Student: The target is ubiquitin from Sulfolobaceae: MVEVRFKGPLSQFFGASVSVQDCGEVSELLAKLDKGGTLTKEGKIRPGLLVLINGKDWRLHLGPVGLTDIVEVIPVNHGG

The starting antibody Fv, numbered sequentially along each chain, is: VH: EVQLVESGGGLVQPGGSLRLSCAASGFKGNINQMHWVRQAPGKGLEWVASIFFETDRKSYADSVKGRFTISADTSKNTAYLQMNSLRAEDTAVYYCARSDYHFFDDDGYLYYYIVYWGQGTLVTVSS VL: DIQMTQSPSSLSASVGDRVTITCRASQSIDDWLAWYQQKPGKAPKLLIYSASRLESGVPSRFSGSRSGTDFTLTISSLQPEDFATYYCQQIANLPSTFGQGTKVEIK

The predicted pose of the binder on its target:
């Protein structure tokens, strides 16, 4: 299973983690999990989110997310 | 005008029950979350419960789990706190509260801070 | 659970003084911290969000800062209307804990 971990205030809304059995591109995975447009807009990951796959920026991960991968979704704070 | 108005507080004996209501008006868009925060006389603020409608999540402080139930009727723009098995330590002013109706500010960052508070309703649990 | 240790519990200061209130989080909360002002008989009012950002309509004499897990609210020149109790709150994780409060008294 792919584990998706939600950090900060997102964990209040989605829970701390969700397990997903199907693999795919991380943006498509997040769109399927999304509620109220919180994670994606027009099929794209919102720019205010830092998405890590196994601790690295999702853009560095080529191909679909694998069953042993851990996805972290971290809202970027204003304080930066 | 944006308002949150609590009601249903009062005097109740230990072991009794009360149901608090929080009526919301003047908000643009749907109610998507609501929180209850309490304050014992002369004491600090304590988070009690939260409800998030879009993910169907309800969360409670350990001190109230199993005794309190948060709920909402979105057709009435009203949230509720059902309080059962009340104890003396539950004596407090109970506020309903929520963040802004958007999750993201104009710069695209997540904004999730409590901005709107009701006036509070007093619950006294005493023999 | 994340504990928020707020200090001092109370302080007395004169109009015009610089006042500093601190909160320490028991673990990392990034900048997911708010500061509230509460006057007697009133609901809390949001002053600072994201640890350091001033909420709309709040006077610029209020400021917030973070160093690691230590957070500071500063009132640069205390005014008579600043007599109140101040609370920090972390919103990083549930339970969304508050500090115990700091009562600011004007001498």
């Amino acid at each position: 299973m792919v584990e998706v971990r939600f950090k900060g205030p997102l964990s209040q809304f989605f829970g701390a983690s969700v397990s997903v059995q199907d693999c795919g591109e991380v943006s498509e995975l997040l769109a399927k999990l999304d509620k109220g447009g919180t994670l994606t807009k027009e099929g794209k990951i919102r720019p205010g989110l830092l998405v890590l796959i196994n601790g690295k920026d999702w853009r560095l991960h080529l191909g679909p997310v694998g069953l042993t991968d851990i996805v972290e979704v971290i809202p970027v704070n204003h304080g930066g | 005008e944006v308002q949150l108005v609590e009601s249903g507080g009062g005097l109740v004996q230990p072991g009794g029950s009360l149901r608090l209501s929080c009526a919301a008006s003047g908000f643009k868009g749907n109610i998507n979350q609501m929180h209850w925060v309490r304050q014992a006389p002369g004491k600090g603020l304590e988070w009690v419960a939260s409800i998030f409608f879009e993910t169907d999540r309800k969360s409670y402080a350990d001190s109230v789990k199993g005794r309190f139930t948060i709920s909402a009727d979105t057709s009435k723009n009203t949230a509720y706190l059902q309080m059962n098995s009340l104890r003396a330590e539950d004596t407090a002013v109970y506020y309903c509260a929520r963040s802004d109706y958007h999750f993201f500010d104009d710069d695209g960052y997540l904004y999730y801070y409590i901005v709107y508070w009701g006036q509070g309703t007093l619950v006294t649990v005493s023999s | 659970d994340i504990q928020m240790t707020q200090s001092p519990s109370s302080l007395s200061a004169s109009v015009g003084d610089r006042v500093t209130i601190t909160c320490r989080a028991s673990q990392s909360i990034d900048d997911w911290l708010a500061w509230y002002q509460q006057k007697p008989g009133k609901a809390p009012k949001l002053l600072i969000y994201s640890a350091s950002r001033l909420e709309s309509g709040v006077p610029s004499r209020f400021s917030g800062s973070r160093s690691g897990t230590d957070f500071t609210l500063t009132i640069s020149s205390l005014q008579p209307e600043d007599f109140a109790t101040y609370y920090c709150q972390q919103i990083a994780n549930l339970p969304s804990t508050f500090g115990q409060g700091t009562k600011v008294e004007i001498k």

Tutor: All structures and binding outcomes here are model predictions, not measurements.

Student: Is binding gained or reduced with heavy T55→L + heavy D105→Y + light D30→S?

Tutor: Sharply reduced, the prediction says. In the parent, the best design so far, heavy T55 hydrogen-bonds to the target's F13 backbone and heavy D105 to its H78, while light D30 grazes its N77. The variant has no reliable pose, so lost bonds are only a possible cause.

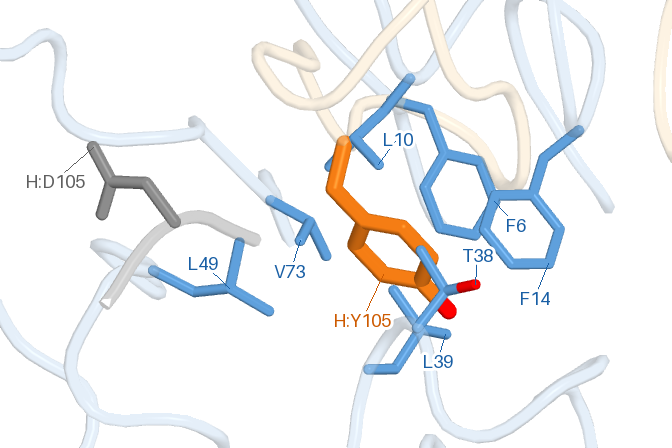
Heavy D105→Y is overlaid on the parent's pose near target L10, F14 and T38, with the old side chain gray, the new orange and the target blue. Dashes in these pictures mark polar contacts in a single prediction; the text counts only contacts that most of the models share.

Student: Up, down, or flat: binding after heavy Y109→N + light D30→L?

Tutor: Far down, as modelled. Heavy Y109 lies against V76, N77 and H78 in the target's tail. The variant cannot be placed confidently, and either mutation could be responsible.

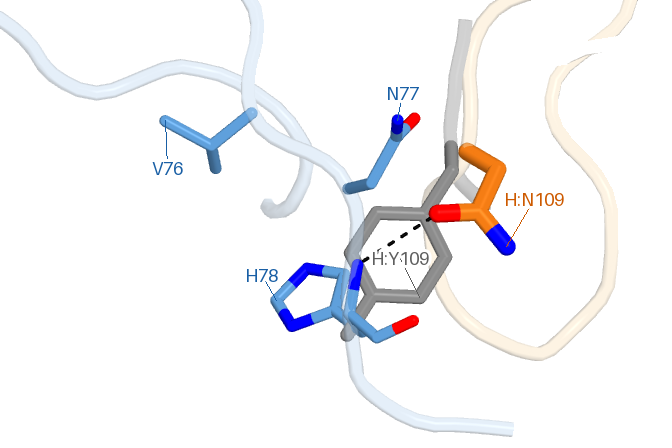
Heavy Y109→N is shown with target V76, N77 and H78.

Student: If built, would heavy D105→A + heavy L110→I beat the parent?

Tutor: Probably not; it is predicted to fall far short. Alanine cannot keep the bond to target H78, and isoleucine's earlier branching may fit poorly against target P9, L10 and P75. No dependable pose confirms either idea.

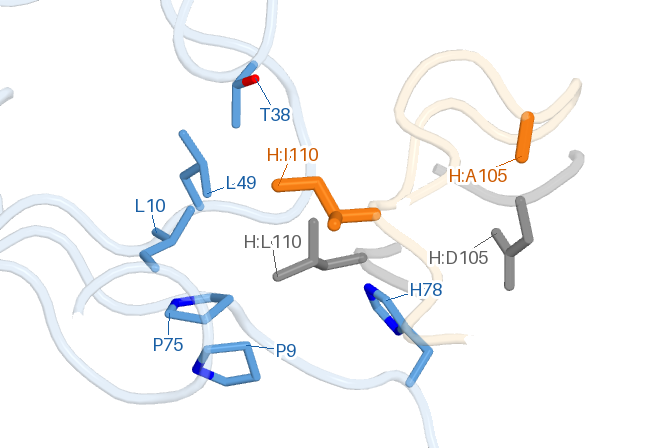
Heavy L110→I and D105→A appear with target P9, L10, P75 and H78.

Student: Is light W32→Y predicted to strengthen or weaken binding?

Tutor: To weaken it greatly. This CDR-L1 tryptophan rests against target P9, P75 and N77. Prolines pack well on aromatic faces, so a smaller ring may cover too little, though the new pose is uncertain.

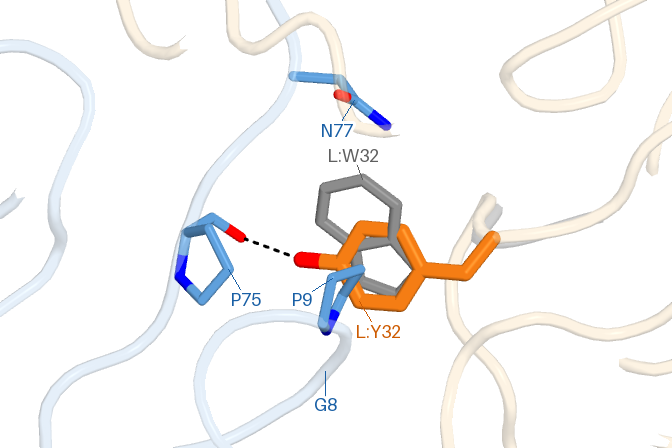
Light W32→Y is shown with target P9, P75 and N77.

Student: Is heavy D105→E + light R53→T + light A92→Y favourable or unfavourable?

Tutor: Neither; it looks neutral in the model, so the parent stays. Heavy 105 and light 53 both lose hydrogen bonds to target H78. Meanwhile light Y92 settles against target G8 and light N93 bonds to target S11, perhaps compensating.

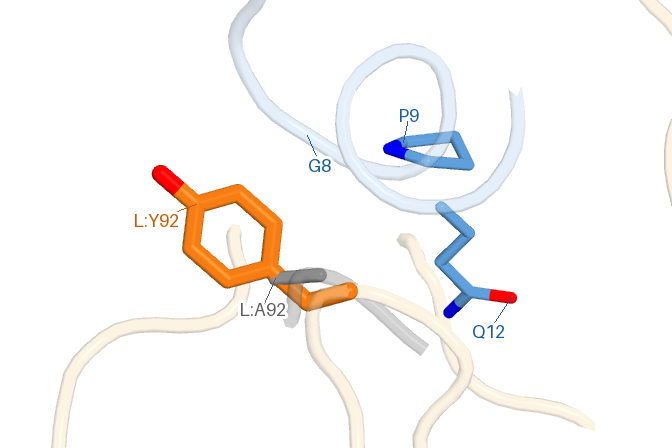
Light A92→Y appears with target G8, P9 and Q12.

Student: Is binding gained or reduced with heavy F52→H + heavy E54→F + heavy Y113→M?

Tutor: Predicted binding is greatly reduced. Heavy F52 touches target Q12 and F13, heavy E54 touches target F13 and K35, and heavy Y113 has no stable partner. Without a credible new pose, the contacts cannot identify the cause.

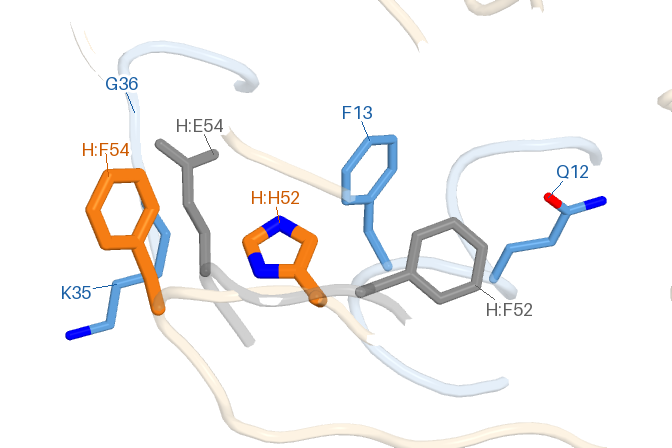
Heavy E54→F and F52→H are shown with target Q12, F13 and K35.

Student: Up, down, or flat after heavy T55→Y + heavy F104→L + light D31→N?

Tutor: Up, by prediction, and this becomes the parent. In CDR-H2, heavy Y55 still meets target F13, F14 and K35, but trades the F13 backbone bond for bonds to target T38 and the K35 backbone. Heavy 104 shifts from target T38 and R46 to H78, and light N31 adds a bond to that histidine's backbone. Tyrosine's reach may help, but this trial cannot apportion credit.

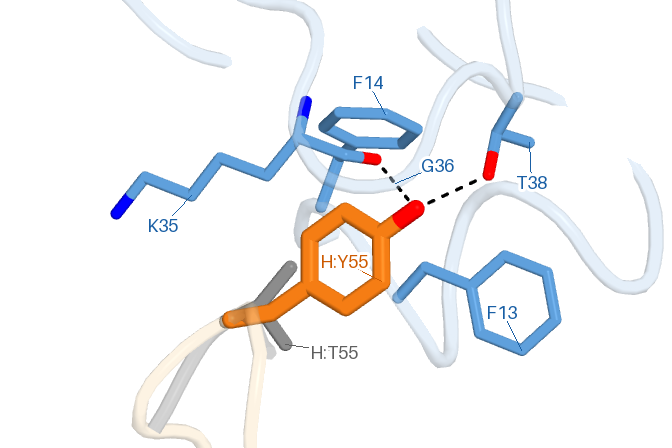
Heavy T55→Y appears with target F13, F14, K35 and T38.

Student: Would heavy L110→I + light Y49→F, once built, outdo the parent?

Tutor: Probably not; computed binding is far weaker, with no trustworthy pose. Heavy L110 contacts target P75, whereas light Y49, in the framework, has no lasting contact. Both trials with this isoleucine fare badly, suggesting that leucine's shape matters, though neither isolates it.

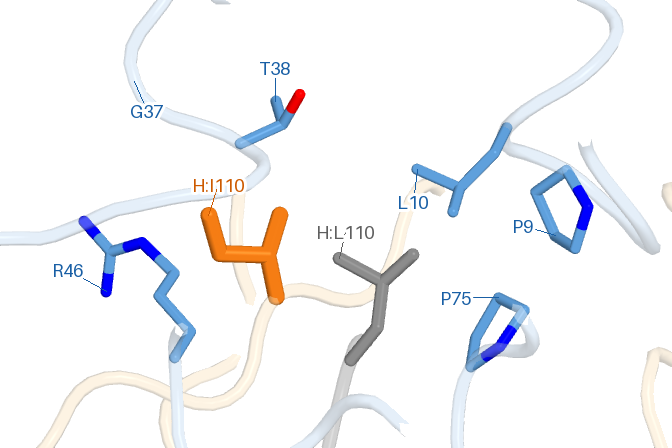
Heavy L110→I is shown with target P9, L10 and P75.

Student: Should heavy R57→H strengthen or weaken binding?

Tutor: Neither; predicted binding stays about the same, and arginine remains. Histidine keeps the bond to the target's Q12 backbone and adds one to its F13 backbone. Bonds to target H78 disappear elsewhere, possibly offsetting that.

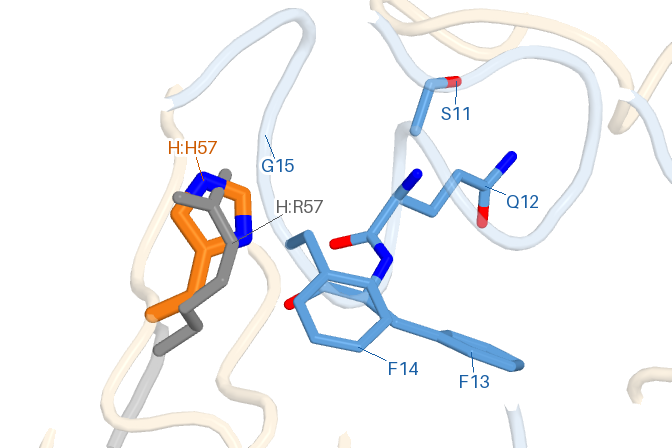
Heavy R57→H appears with target Q12, F13, F14 and G15.

Student: Is heavy R57→L + heavy F103→V favourable or unfavourable?

Tutor: Strongly unfavourable in the model. Leucine's side chain cannot bond to the target's Q12 backbone, and valine offers less surface than heavy F103 spreads over target T38, R46 and L49. Either could matter; the variant's placement is unresolved.

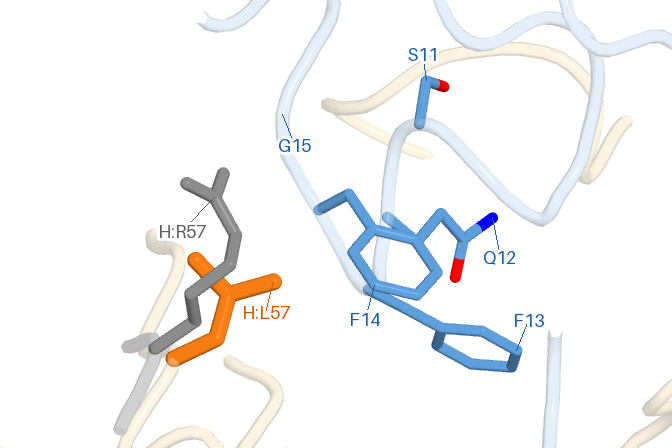
Heavy R57→L is overlaid on the parent's pose near target Q12, F13 and F14.

Student: Is binding gained or reduced with heavy Y55→T?

Tutor: Reduced, as predicted, so tyrosine stays. Threonine recovers the bond to the target's F13 backbone but loses those to its T38 and K35 backbone. This lone mutation supports tyrosine's contribution, probably through bridging the target's helix and the neighbouring loop.

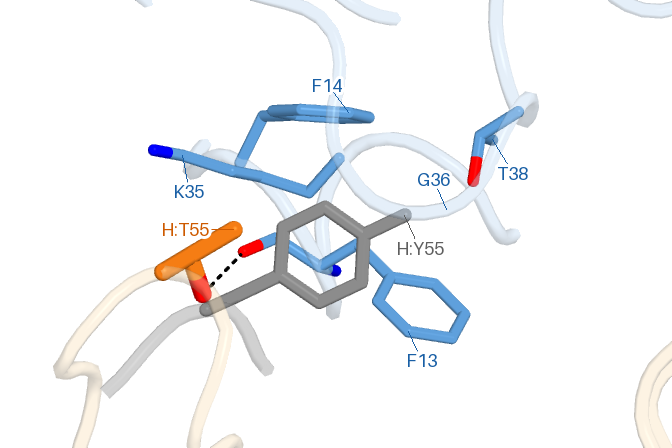
Heavy Y55→T is shown with target F13, F14, K35 and T38.

Student: Up, down, or flat after heavy Y109→D?

Tutor: Up in the prediction, making this the parent. The CDR-H3 aspartate still contacts target V76, N77 and H78, and adds hydrogen bonds to both the backbone and side chain of H78. Heavy D107 and light R53 lose their bonds to that histidine, but a compact carboxylate here seems to suit it better.

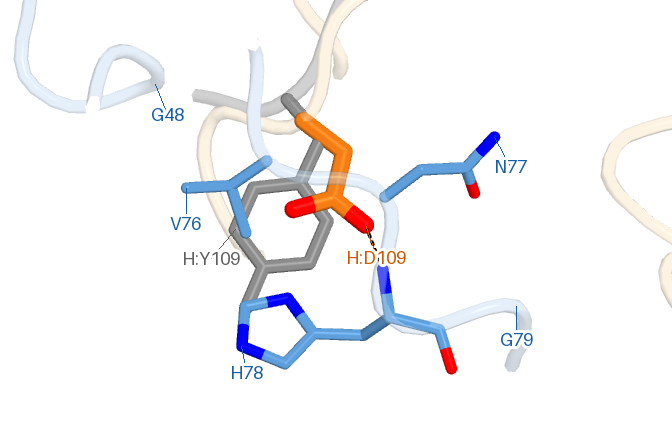
Heavy Y109→D appears with target V76, N77 and H78.

Student: Assuming heavy R57→W + heavy G108→Y were built, would it beat the parent?

Tutor: Probably not; it is expected to fall far short. Heavy R57 bonds to the target's Q12 backbone, and heavy G108 just brushes target G48. Large rings might crowd these sites, or the loop may need glycine's flexibility, but no convincing pose emerges to tell.

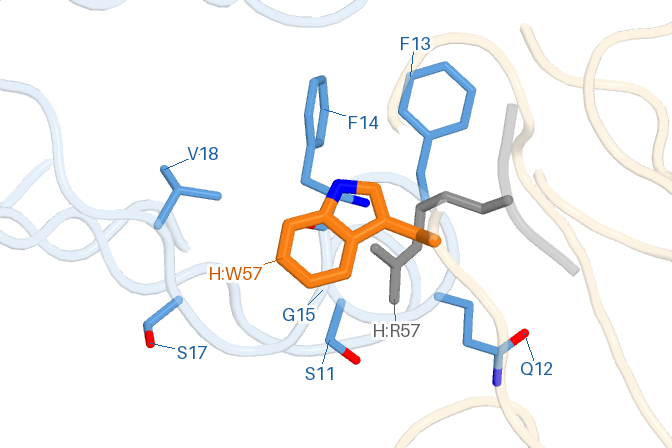
Heavy R57→W is shown with target Q12, F13, F14 and G15.

Student: On this parent, is heavy Y55→T predicted to strengthen or weaken binding?

Tutor: To weaken it. Tyrosine here touches target F13 and F14 and bonds to target T38 and the G36 backbone. Threonine engages only F13, again suggesting that reach matters.

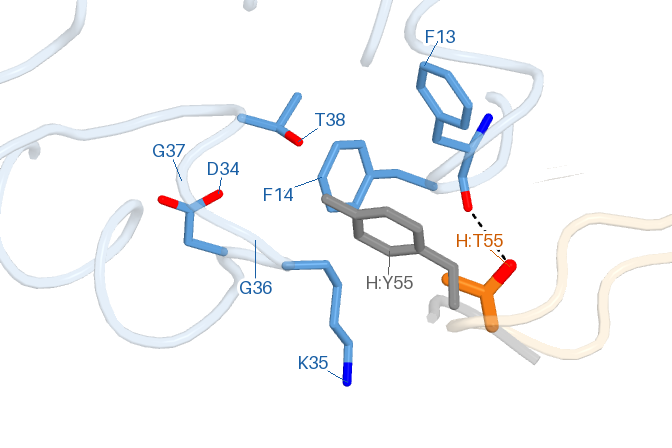
Heavy Y55→T appears with target F13, F14, G36 and T38.

Student: Is heavy E54→A + heavy Y101→I favourable or unfavourable?

Tutor: Favourable, as computed, and both mutations are kept. Heavy 54 goes from resting on target G36 to skimming K35 and G36, while heavy 101 keeps target F13 and releases T38. Isoleucine is a reasonable nonpolar partner for phenylalanine, but the contacts do not explain the gain or show which mutation supplies it.

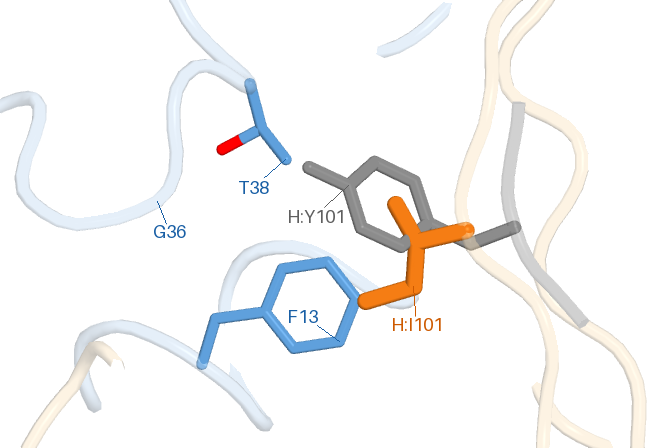
Heavy Y101→I is shown with target F13, G36 and T38.

Student: Is binding gained or reduced with light W32→Y on this parent?

Tutor: Greatly reduced in the model, so tryptophan stays. Tyrosine keeps target P9 and N77, even bonding to N77, but loses P75. Heavy Y113 and light N31 also lose their bonds to target N77. The added bond apparently cannot replace the broader ring.

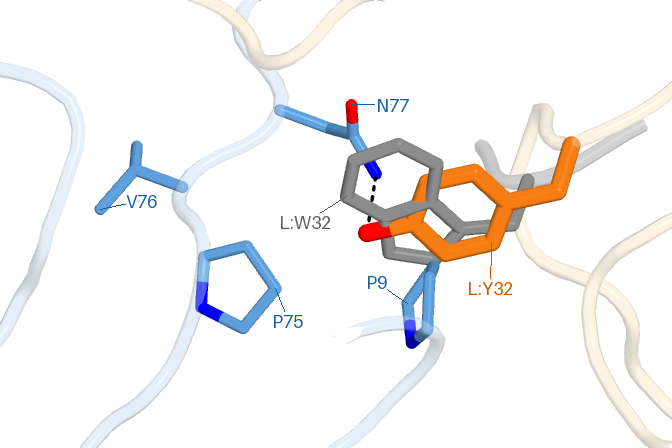
Light W32→Y appears with target P9, P75 and N77.

Student: Which design is best overall?

Tutor: The one carrying heavy E54→A + T55→Y + Y101→I + F104→L + Y109→D and light D31→N. It has a confidently modelled interface and is predicted to bind far better than the start: VH: EVQLVESGGGLVQPGGSLRLSCAASGFKGNINQMHWVRQAPGKGLEWVASIFFAYDRKSYADSVKGRFTISADTSKNTAYLQMNSLRAEDTAVYYCARSDIHFLDDDGDLYYYIVYWGQGTLVTVSS VL: DIQMTQSPSSLSASVGDRVTITCRASQSIDNWLAWYQQKPGKAPKLLIYSASRLESGVPSRFSGSRSGTDFTLTISSLQPEDFATYYCQQIANLPSTFGQGTKVEIK

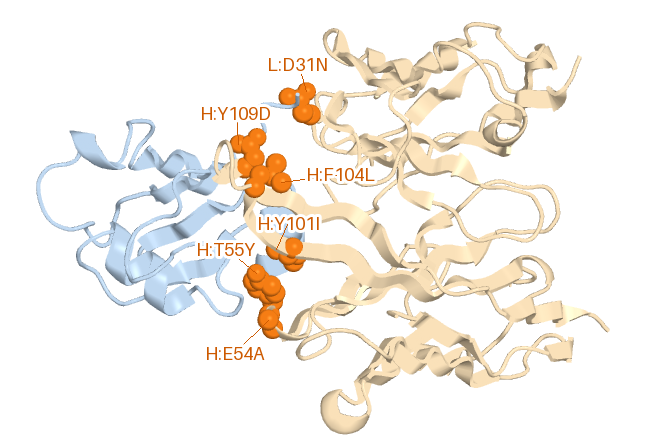
The final complex shows the target pale blue and the binder pale orange, with side chains that differ from the start as orange spheres.

Student: What does this target want from a binder?

Tutor: At the target's helix, the predictions favour a broad tryptophan at light 32, spanning target P9 and nearby P75, and tyrosine at heavy 55, reaching from target F13 and F14 to T38. Heavy F52, I101 and Y112 add packing around target F13. Heavy 57 accepts arginine or histidine, both hydrogen-bond donors to the target's Q12 backbone.

At the target's tail they favour polar partners, especially aspartate at heavy 109 for target H78. Light N31, light S50 and heavy Y113 bond to target N77.

They argue against shrinking light W32 to tyrosine or heavy Y55 to threonine. More tentatively, since these mutations come only in combinations, they discourage isoleucine at heavy 110, leucine or tryptophan at heavy 57, valine at heavy 103 and bulk at heavy 108.